Reviewing a nanobody against a bacterial PIN domain

A phenylalanine in a surface loop marks this site on the target, a bacterial PIN domain-containing protein. Around it lie acidic residues, a leucine-bearing helix and the N-terminal methionine. Nothing was assayed: all structures and binding effects here are a model's predictions.

Target sequence: MIVVDTNIIAYLLIPGKKTAEAEKVFKRDSQWSSSRLWRSEFRNVLINYLRHEYIDLIQAFDIMNKAELLMKGREFEVPSPAILSTSFNSKCNAYDCEFVVLAKELGVKLITTDKLVLREFPAASISIDAYLSNN

Starting nanobody: DVQLQESGGGLVQAGGSLRLSCAASGSPLSEYIVGWWRQAPGKEREFVARIERDGKIALADSVKGRFTISIDSAENTLALQMNRLKPEDTAVYYCFAAKKKFYWGQGTQVTVSS

Folding the sequences together gives this model.
């Protein structure tokens, strides 16, 4: 079991530069958990893709449905006191700290490409490259 | 919602064994990711063991080969069998369950004397 942020989910389900890497992460561990915040962030990613005409509305509905099926039963509400204290004691914002706190609470790593999160939380987070290099 | 109550803590000599139990009420533990965390004085909570909803077990490296985690679905209890205990295993042990939210017990003290 691993925790993923919204960008890792997007890399897997929206074809692009990092899709192959995200597929390797999924092949290694298909048990992806995340904060329920991912839903709101993922919808905003899809809106940006729609407005740049990378996808049409039917494709956006299909991608969102696939993301919801992928994450079904592995979405968590993260406690506000833990988010606030973790964010306040770091340089990371509260949105990123939802995923960090979830990984800490589950006793697993957050897979992320966010360089600030990786620097601020080296014990709780791991990059895609570092994760794939581990045995 | 689920409520969790730990029991089975106590004082034991190094090399001894203890069995912790966590009684759950309100919901079946089978619907949750369940496990054990521990906290030594002046230290952060550390992960001990977890059972995922599909039955997959994860153990911290420090307890592999010594600790066993299990669910009794009929009694709706989570157990931690602790063998070959060491002084560094001394901590308050917490049962947890996670689905949409996280639920914690109040903890049970385990003390391992040399």
């Amino acid at each position: 079991m691993i925790v993923v942020d919204t960008n890792i989910i997007a890399y897997l389900l929206i074809p692009g530069k990092k899709t192959a890497e995200a597929e390797k992460v999924f092949k290694r561990d298909s048990q992806w958990s995340s904060s329920r915040l991912w839903r709101s962030e993922f919808r905003n990613v899809l809106i940006n893709y729609l407005r740049h005409e990378y996808i049409d509305l039917i494709q956006a509905f299909d991608i969102m449905n696939k993301a919801e099926l992928l994450m079904k039963g592995r979405e968590f509400e993260v406690p506000s006191p833990a988010i606030l204290s973790t964010s306040f004691n770091s340089k990371c914002n509260a949105y990123d700290c939802e995923f960090v706190v979830l990984a800490k609470e589950l006793g697993v790593k957050l897979i992320t490409t966010d360089k600030l999160v990786l620097r601020e939380f080296p014990a709780a987070s791991i990059s895609i490259d570092a994760y794939l290099s581990n045995n | 919602d689920v409520q969790l109550q730990e029991s089975g803590g106590g004082l034991v000599q190094a090399g001894g064994s203890l069995r912790l139990s966590c009684a759950a009420s309100g919901s079946p533990l089978s619907e949750y990711i369940v496990g054990w965390w521990r906290q030594a004085p002046g230290k952060e909570r550390e992960f001990v063991a977890r059972i995922e909803r599909d039955g997959k077990i994860a153990l911290a490296d420090s307890v592999k080969g010594r600790f066993t985690i299990s669910i009794d679905s009929a009694e709706n209890t989570l157990a931690l069998q602790m063998n070959r205990l060491k002084p560094e295993d001394t901590a308050v042990y917490y049962c947890f369950a996670a689905k949409k939210k996280f639920y914690w017990g109040q903890g049970t003290q385990v003390t391992v004397s040399s």

Numbering is sequential along each chain and follows no antibody scheme. Initially, the nanobody's CDR3 lay against the target's Phe76, Glu77 and helix, CDR1 and CDR2 met Met1, and framework residues covered the helix end. Each mutant was compared with the template, the best design up to then. All mutations were in the nanobody.

The first mutant combined Arg50 to Val in CDR2 with Ala98 to Trp in CDR3. Arg50 had contacted the target's Met1 and hydrogen-bonded to the Leu106 backbone, while Ala98 rested on Phe76. Following these mutations, the complex was predicted to be far less stable, and no reliable pose emerged. Valine cannot make that side-chain hydrogen bond, and tryptophan may have crowded Phe76; either could account for the loss.

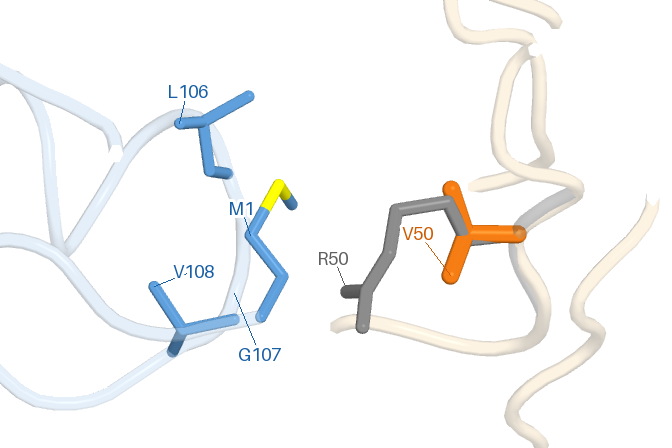
Arg50 to Val, overlaid on the template's pose near target Met1, Leu106 and Gly107, with the old side chain gray, the new one orange and target residues blue. Throughout, dashed lines are the polar contacts of just the one model drawn; the discussion ignores those that don't recur across predictions.

Next came Val34 to Ile in CDR1, with Arg53 to Pro, Asp54 to Asn and Ile57 to Lys in CDR2. Arg53 had hydrogen-bonded to the target's Gly73 backbone and Asp54 had grazed Gln31; the others had no lasting contact. The set was predicted to be binding-neutral and was not kept. None of the new residues engaged the target steadily, suggesting that the Gly73 bond was dispensable.

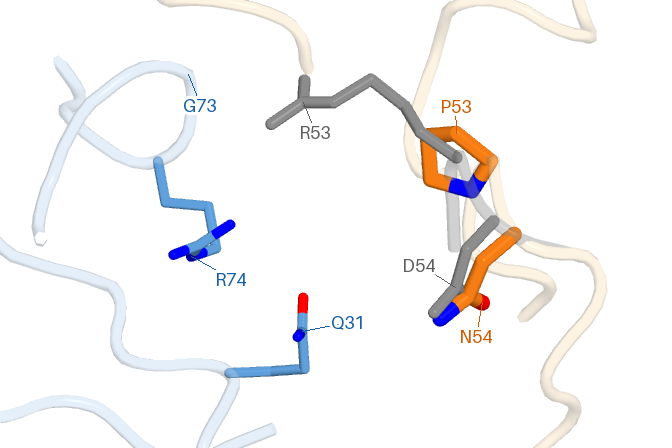
Arg53 to Pro and Asp54 to Asn, with target Gln31, Gly73 and Arg74.

Another mutant carried Ile33 to Pro, Glu52 to Leu, Asp54 to Glu and Phe102 to Tyr. In CDR1, Ile33 had touched the target's Met1 and Phe76; in CDR2, Glu52 met Met1 and Asp54 grazed Gln31. Phe102 of CDR3 had nestled among the target's Phe76, Leu102, Glu105 and Leu106. Against the template, the predicted advantage lay heavily with the template. The mutant could not be placed reliably, and with several contacts altered together, no single cause stood out.

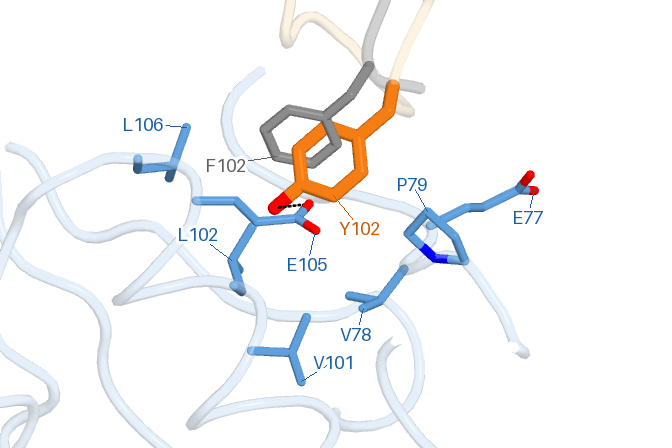
Phe102 to Tyr, with target Pro79, Leu102, Glu105 and Leu106.

Arg50 to Trp was paired with Lys99 to Arg in CDR3. Arg50 had bridged the target's Met1 and Leu106, whereas Lys99 only brushed Glu75 and Phe76. The modelled complex became much less stable, without a dependable pose. Both replacements of Arg50 had now accompanied large losses, hinting that its long, hydrogen-bonding side chain suited the carbonyls at the helix end.

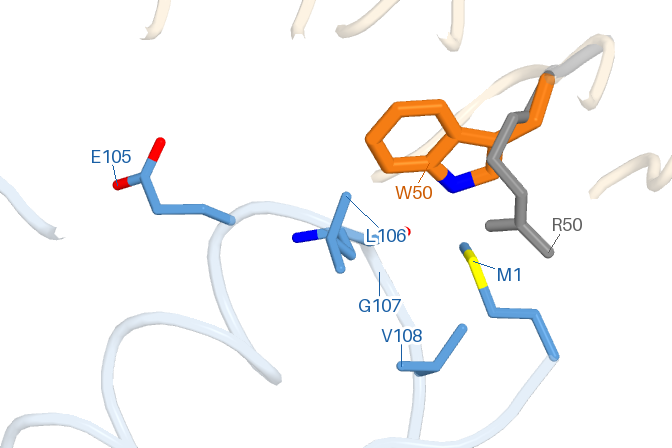
Arg50 to Trp, overlaid on the template's pose near target Met1, Leu106 and Gly107.

Asp54 to Asn and Lys56 to Arg changed two CDR2 residues that had skimmed the target's Gln31 and Met1, respectively. The pair was a predicted gain for binding and became the template. Asn54 settled against Gln31, and Arg56 formed a salt bridge with the target's Asp29. Removing a negative charge near that aspartate and pairing it with arginine may both have helped, but their shares were not separated.

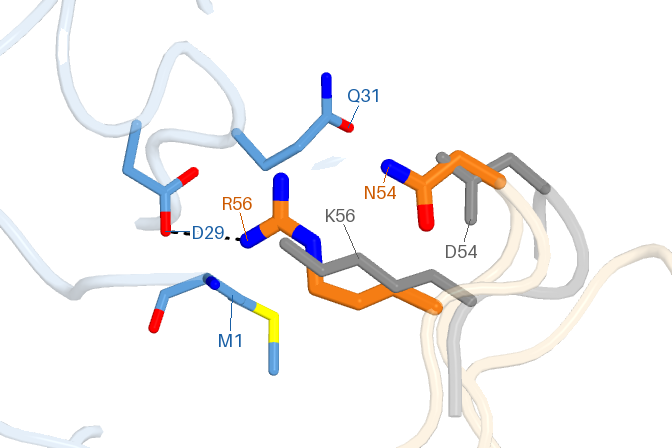
Lys56 to Arg and Asp54 to Asn, with target Met1, Asp29 and Gln31.

The next mutant introduced Ile33 to Asn, Glu52 to Leu, Arg56 to Gln and Phe102 to Arg. Ile33 and Phe102 had supplied nonpolar contacts around the target's Phe76, Glu52 now hydrogen-bonded to the Met1 backbone, and Arg56 paired with Asp29. In computed binding, the template won by a wide margin. No trustworthy pose was found. Putting polar groups on a hydrophobic patch while removing two polar links offered several plausible causes.

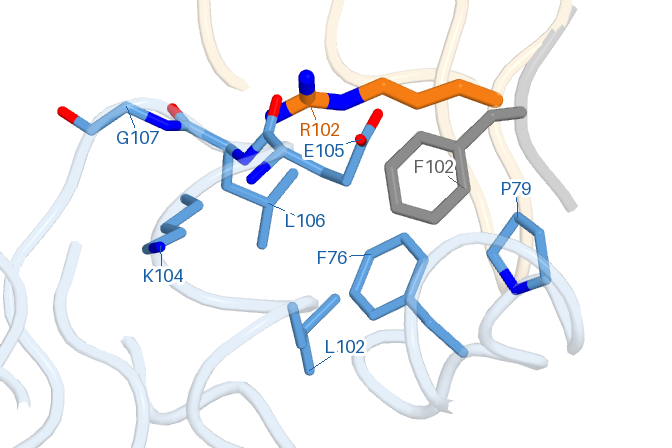
Phe102 to Arg, overlaid on the template's pose near target Phe76, Leu102, Glu105 and Leu106.

Ile33 to Val and Ala58 to Gly were then combined with Lys100 to Arg and Lys101 to Tyr in CDR3. Ile33 had touched the target's Met1 and Phe76, while Ala58 in CDR2 had no steady partner. Lys100 had shared a backbone hydrogen bond with the target's Glu77, on which Lys101 rested. Following these mutations, the predicted complex was far more stable, and all four were carried forward.

Arg100 kept the backbone bond and added a salt bridge to Glu77, while lying against the target's like-charged Arg36. Tyr101 also rested on Glu77, Val33 made lighter contacts, and Gly58 made none that lasted. Elsewhere, the nanobody's Trp37 and Arg50 each traded a packing contact for a hydrogen bond, to the target backbone at Glu105 and Gly107 respectively, and its Phe47 reached Leu106. A firmer hold on Glu77 and better seating on the helix probably contributed, though no mutation was isolated.

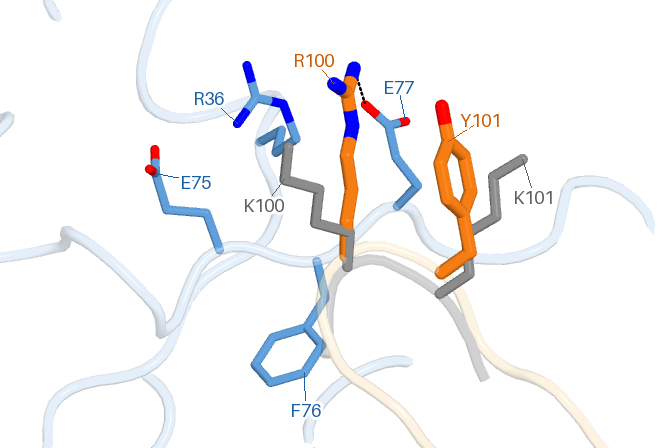
Lys100 to Arg and Lys101 to Tyr, with target Arg36, Phe76 and Glu77.

Arg100 to Lys and Phe102 to Ser altered the residues holding the target's Glu77 and the patch between Phe76 and the helix. Together they were a large predicted loss for binding. Lys100 kept the backbone bond but lacked the salt bridge, and the nanobody's Phe47 left Leu106. Ser102 hydrogen-bonded to the target's Glu105, apparently poor compensation for the ring's packing.

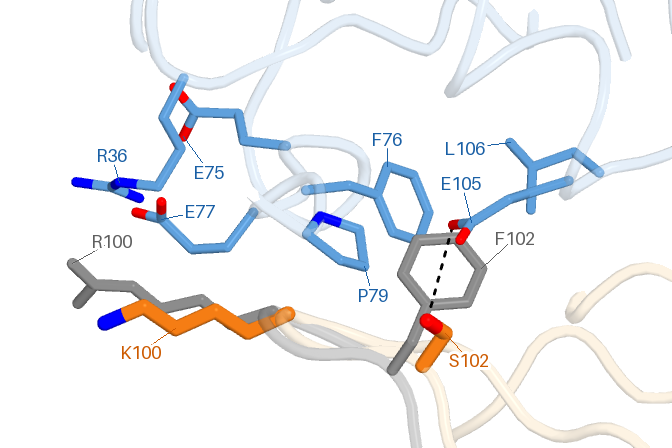
Arg100 to Lys and Phe102 to Ser, with target Phe76, Glu77, Glu105 and Leu106.

Asn54 to Lys accompanied Arg100 to His. Asn54 by now only grazed the target's Gln31, while Arg100 contacted Arg36 and Glu77. The predicted comparison went to the template. Lys54 still grazed Gln31, but His100 retained only the backbone bond. Shorter and mostly uncharged, histidine could not reproduce the salt bridge, the likelier source of the loss.

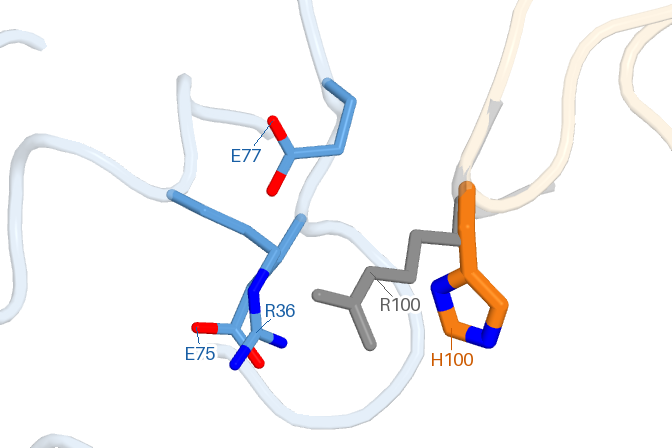
Arg100 to His, with target Arg36, Glu75 and Glu77.

Arg56 to Tyr and Tyr101 to Asp replaced residues that had paired with the target's Asp29 and leaned on Glu77, respectively. The modelled complex was about equally stable, and the template stayed. Tyr56 found no steady partner, Asp101 only brushed Glu77, and the nanobody's Glu52 lost its bond to the Met1 backbone. These contacts appeared expendable here, which cautioned against crediting the earlier gain to the Asp29 salt bridge alone.

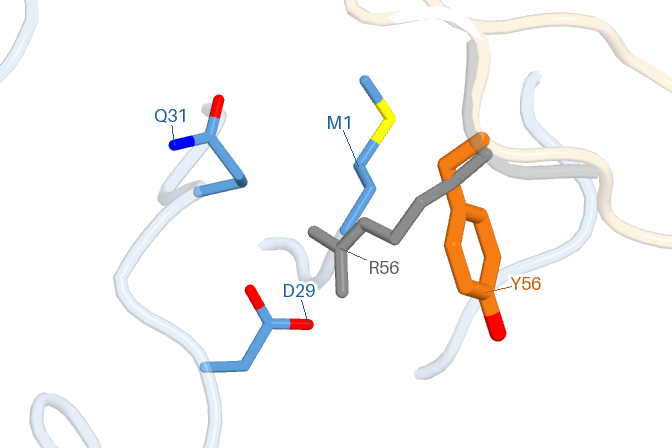
Arg56 to Tyr, with target Met1, Asp29 and Gln31.

Glu31 to Leu and Val34 to Thr changed two CDR1 residues with no lasting target contact. They were computed to be a gain for binding and joined the template. Neither new residue touched the target steadily, so the contacts did not explain the result. An effect on loop shape or overall charge was possible.

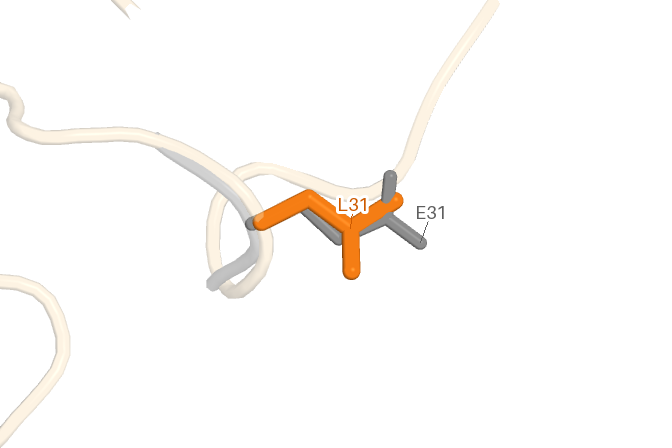
Glu31 to Leu, with no target residue near enough to draw.

Ala98 to Gly and Phe102 to Leu trimmed two residues lying on the target's Phe76. Set against the template, this mutant fell far behind in predicted binding. Gly98 scarcely reached Phe76, and the new leucine kept the target's Phe76 and Glu105 but lost its Leu102 and Leu106. The nanobody's Trp37 and Phe96 gained contacts around the helix end, while Phe47 lost one. The smaller side chains probably left the patch underfilled.

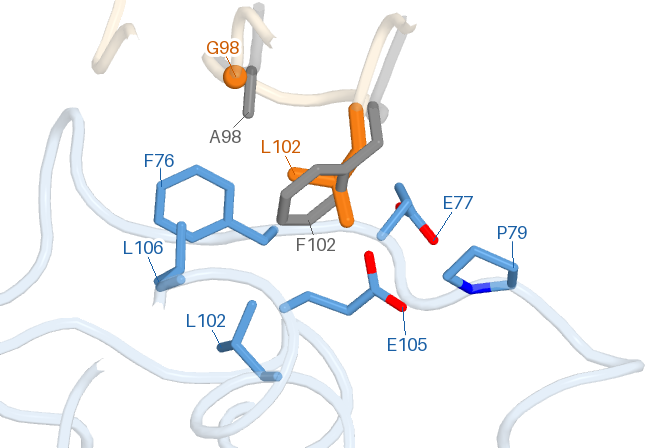
Phe102 to Leu and Ala98 to Gly, with target Phe76, Leu102, Glu105 and Leu106.

Val33 to Ser and Tyr101 to His changed residues resting on the target's Met1 and Glu77, respectively. Afterwards the complex was predicted to be much less stable, and its pose was uncertain. Since position 101 had tolerated aspartate, suspicion fell more on losing the nonpolar contact with Met1, although histidine was not cleared.

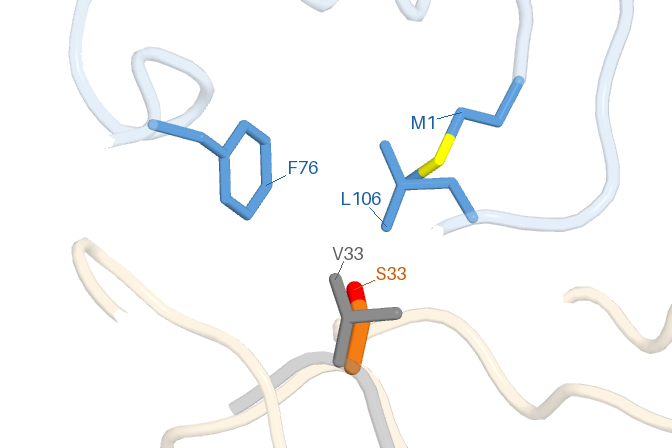
Val33 to Ser, with target Met1, Phe76 and Leu106.

Phe96 to Leu was paired with Phe102 to Tyr, both in CDR3. Phe96 had skimmed the target's Glu105, and Phe102 had spanned Phe76 and the helix. The pair was a large loss for modelled binding. Leu96 still skimmed Glu105, while Tyr102 gained the target's Pro79 but left Phe76 and Leu106. In the framework, Trp37 replaced Phe47 on Leu106 and lost its hydrogen bond to Glu105, and Arg45 lost a salt bridge to that glutamate. The added hydroxyl may have displaced the ring and unsettled its neighbours.

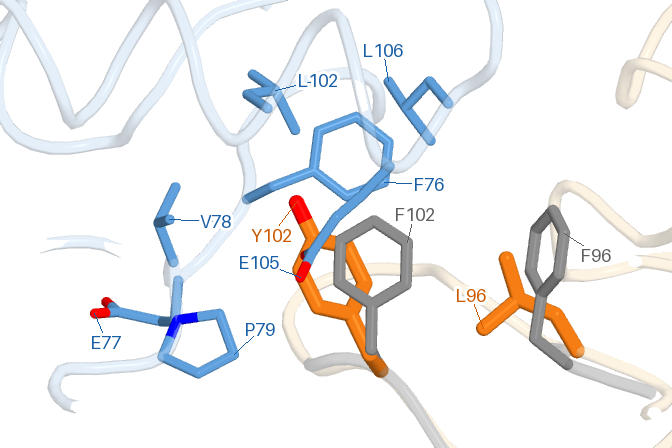
Phe102 to Tyr and Phe96 to Leu, with target Phe76, Pro79, Leu102, Glu105 and Leu106.

Arg56 to Lys and Phe102 to Leu revisited the partners of the target's Asp29 and of the Phe76 patch. The predicted advantage went strongly to the template. Lys56 only grazed Met1, and the new leucine again missed the target's Leu102 and Leu106. The framework's Arg45 salt bridge and Phe47 contact with Leu106 also disappeared. Because the Asp29 bridge had been lost before without evident cost, removing the aromatic ring was the likelier cause.

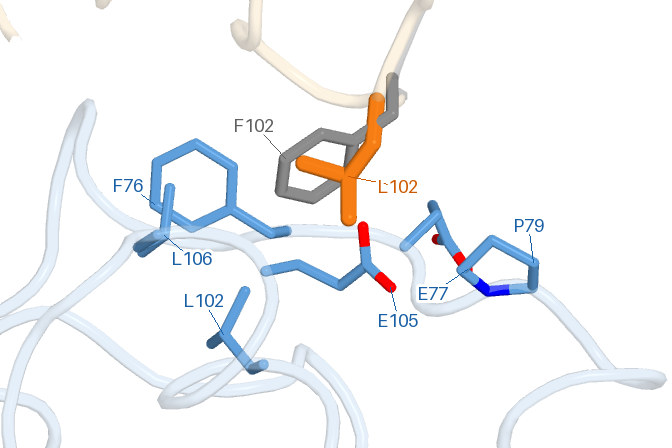
Phe102 to Leu, with target Phe76, Leu102, Glu105 and Leu106.

The best design was the template carrying Glu31 to Leu, Ile33 to Val, Val34 to Thr, Asp54 to Asn, Lys56 to Arg, Ala58 to Gly, Lys100 to Arg and Lys101 to Tyr. It was predicted to bind far better than the start, with a confidently modelled interface.

Final sequence: DVQLQESGGGLVQAGGSLRLSCAASGSPLSLYVTGWWRQAPGKEREFVARIERNGRIGLADSVKGRFTISIDSAENTLALQMNRLKPEDTAVYYCFAAKRYFYWGQGTQVTVSS

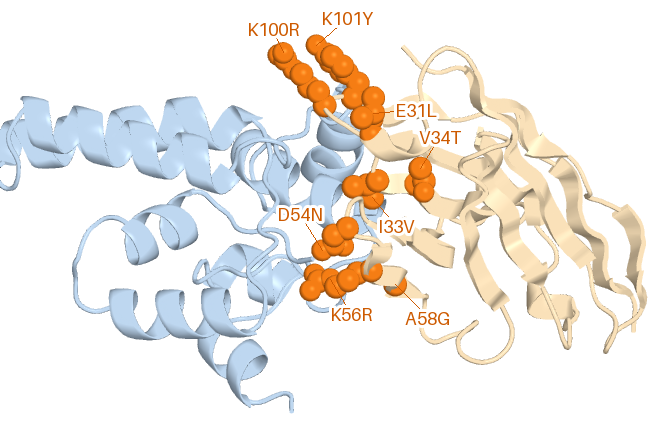
The whole final complex, with the target pale blue, the nanobody pale orange and side chains differing from the start as orange spheres.

Above all, the predictions favored phenylalanine at nanobody position 102, between the target's Phe76 and its helix. Every mutant with a smaller, hydroxylated or charged replacement fared far worse, though each carried other mutations. They also favored Arg100 for pairing with the target's Glu77, Arg50 for the backbone at Leu106 and Gly107, and a branched nonpolar residue at 33 against Met1. Alanine at 98 appeared to suit Phe76, while the framework's Trp37, Arg45 and Phe47, never mutated, held the helix end. Nanobody positions 53, 54, 56 and 101 looked more forgiving. The changes to avoid, on these predictions, were replacing Phe102 or either key arginine, resizing Ala98, and putting proline or a polar residue at 33.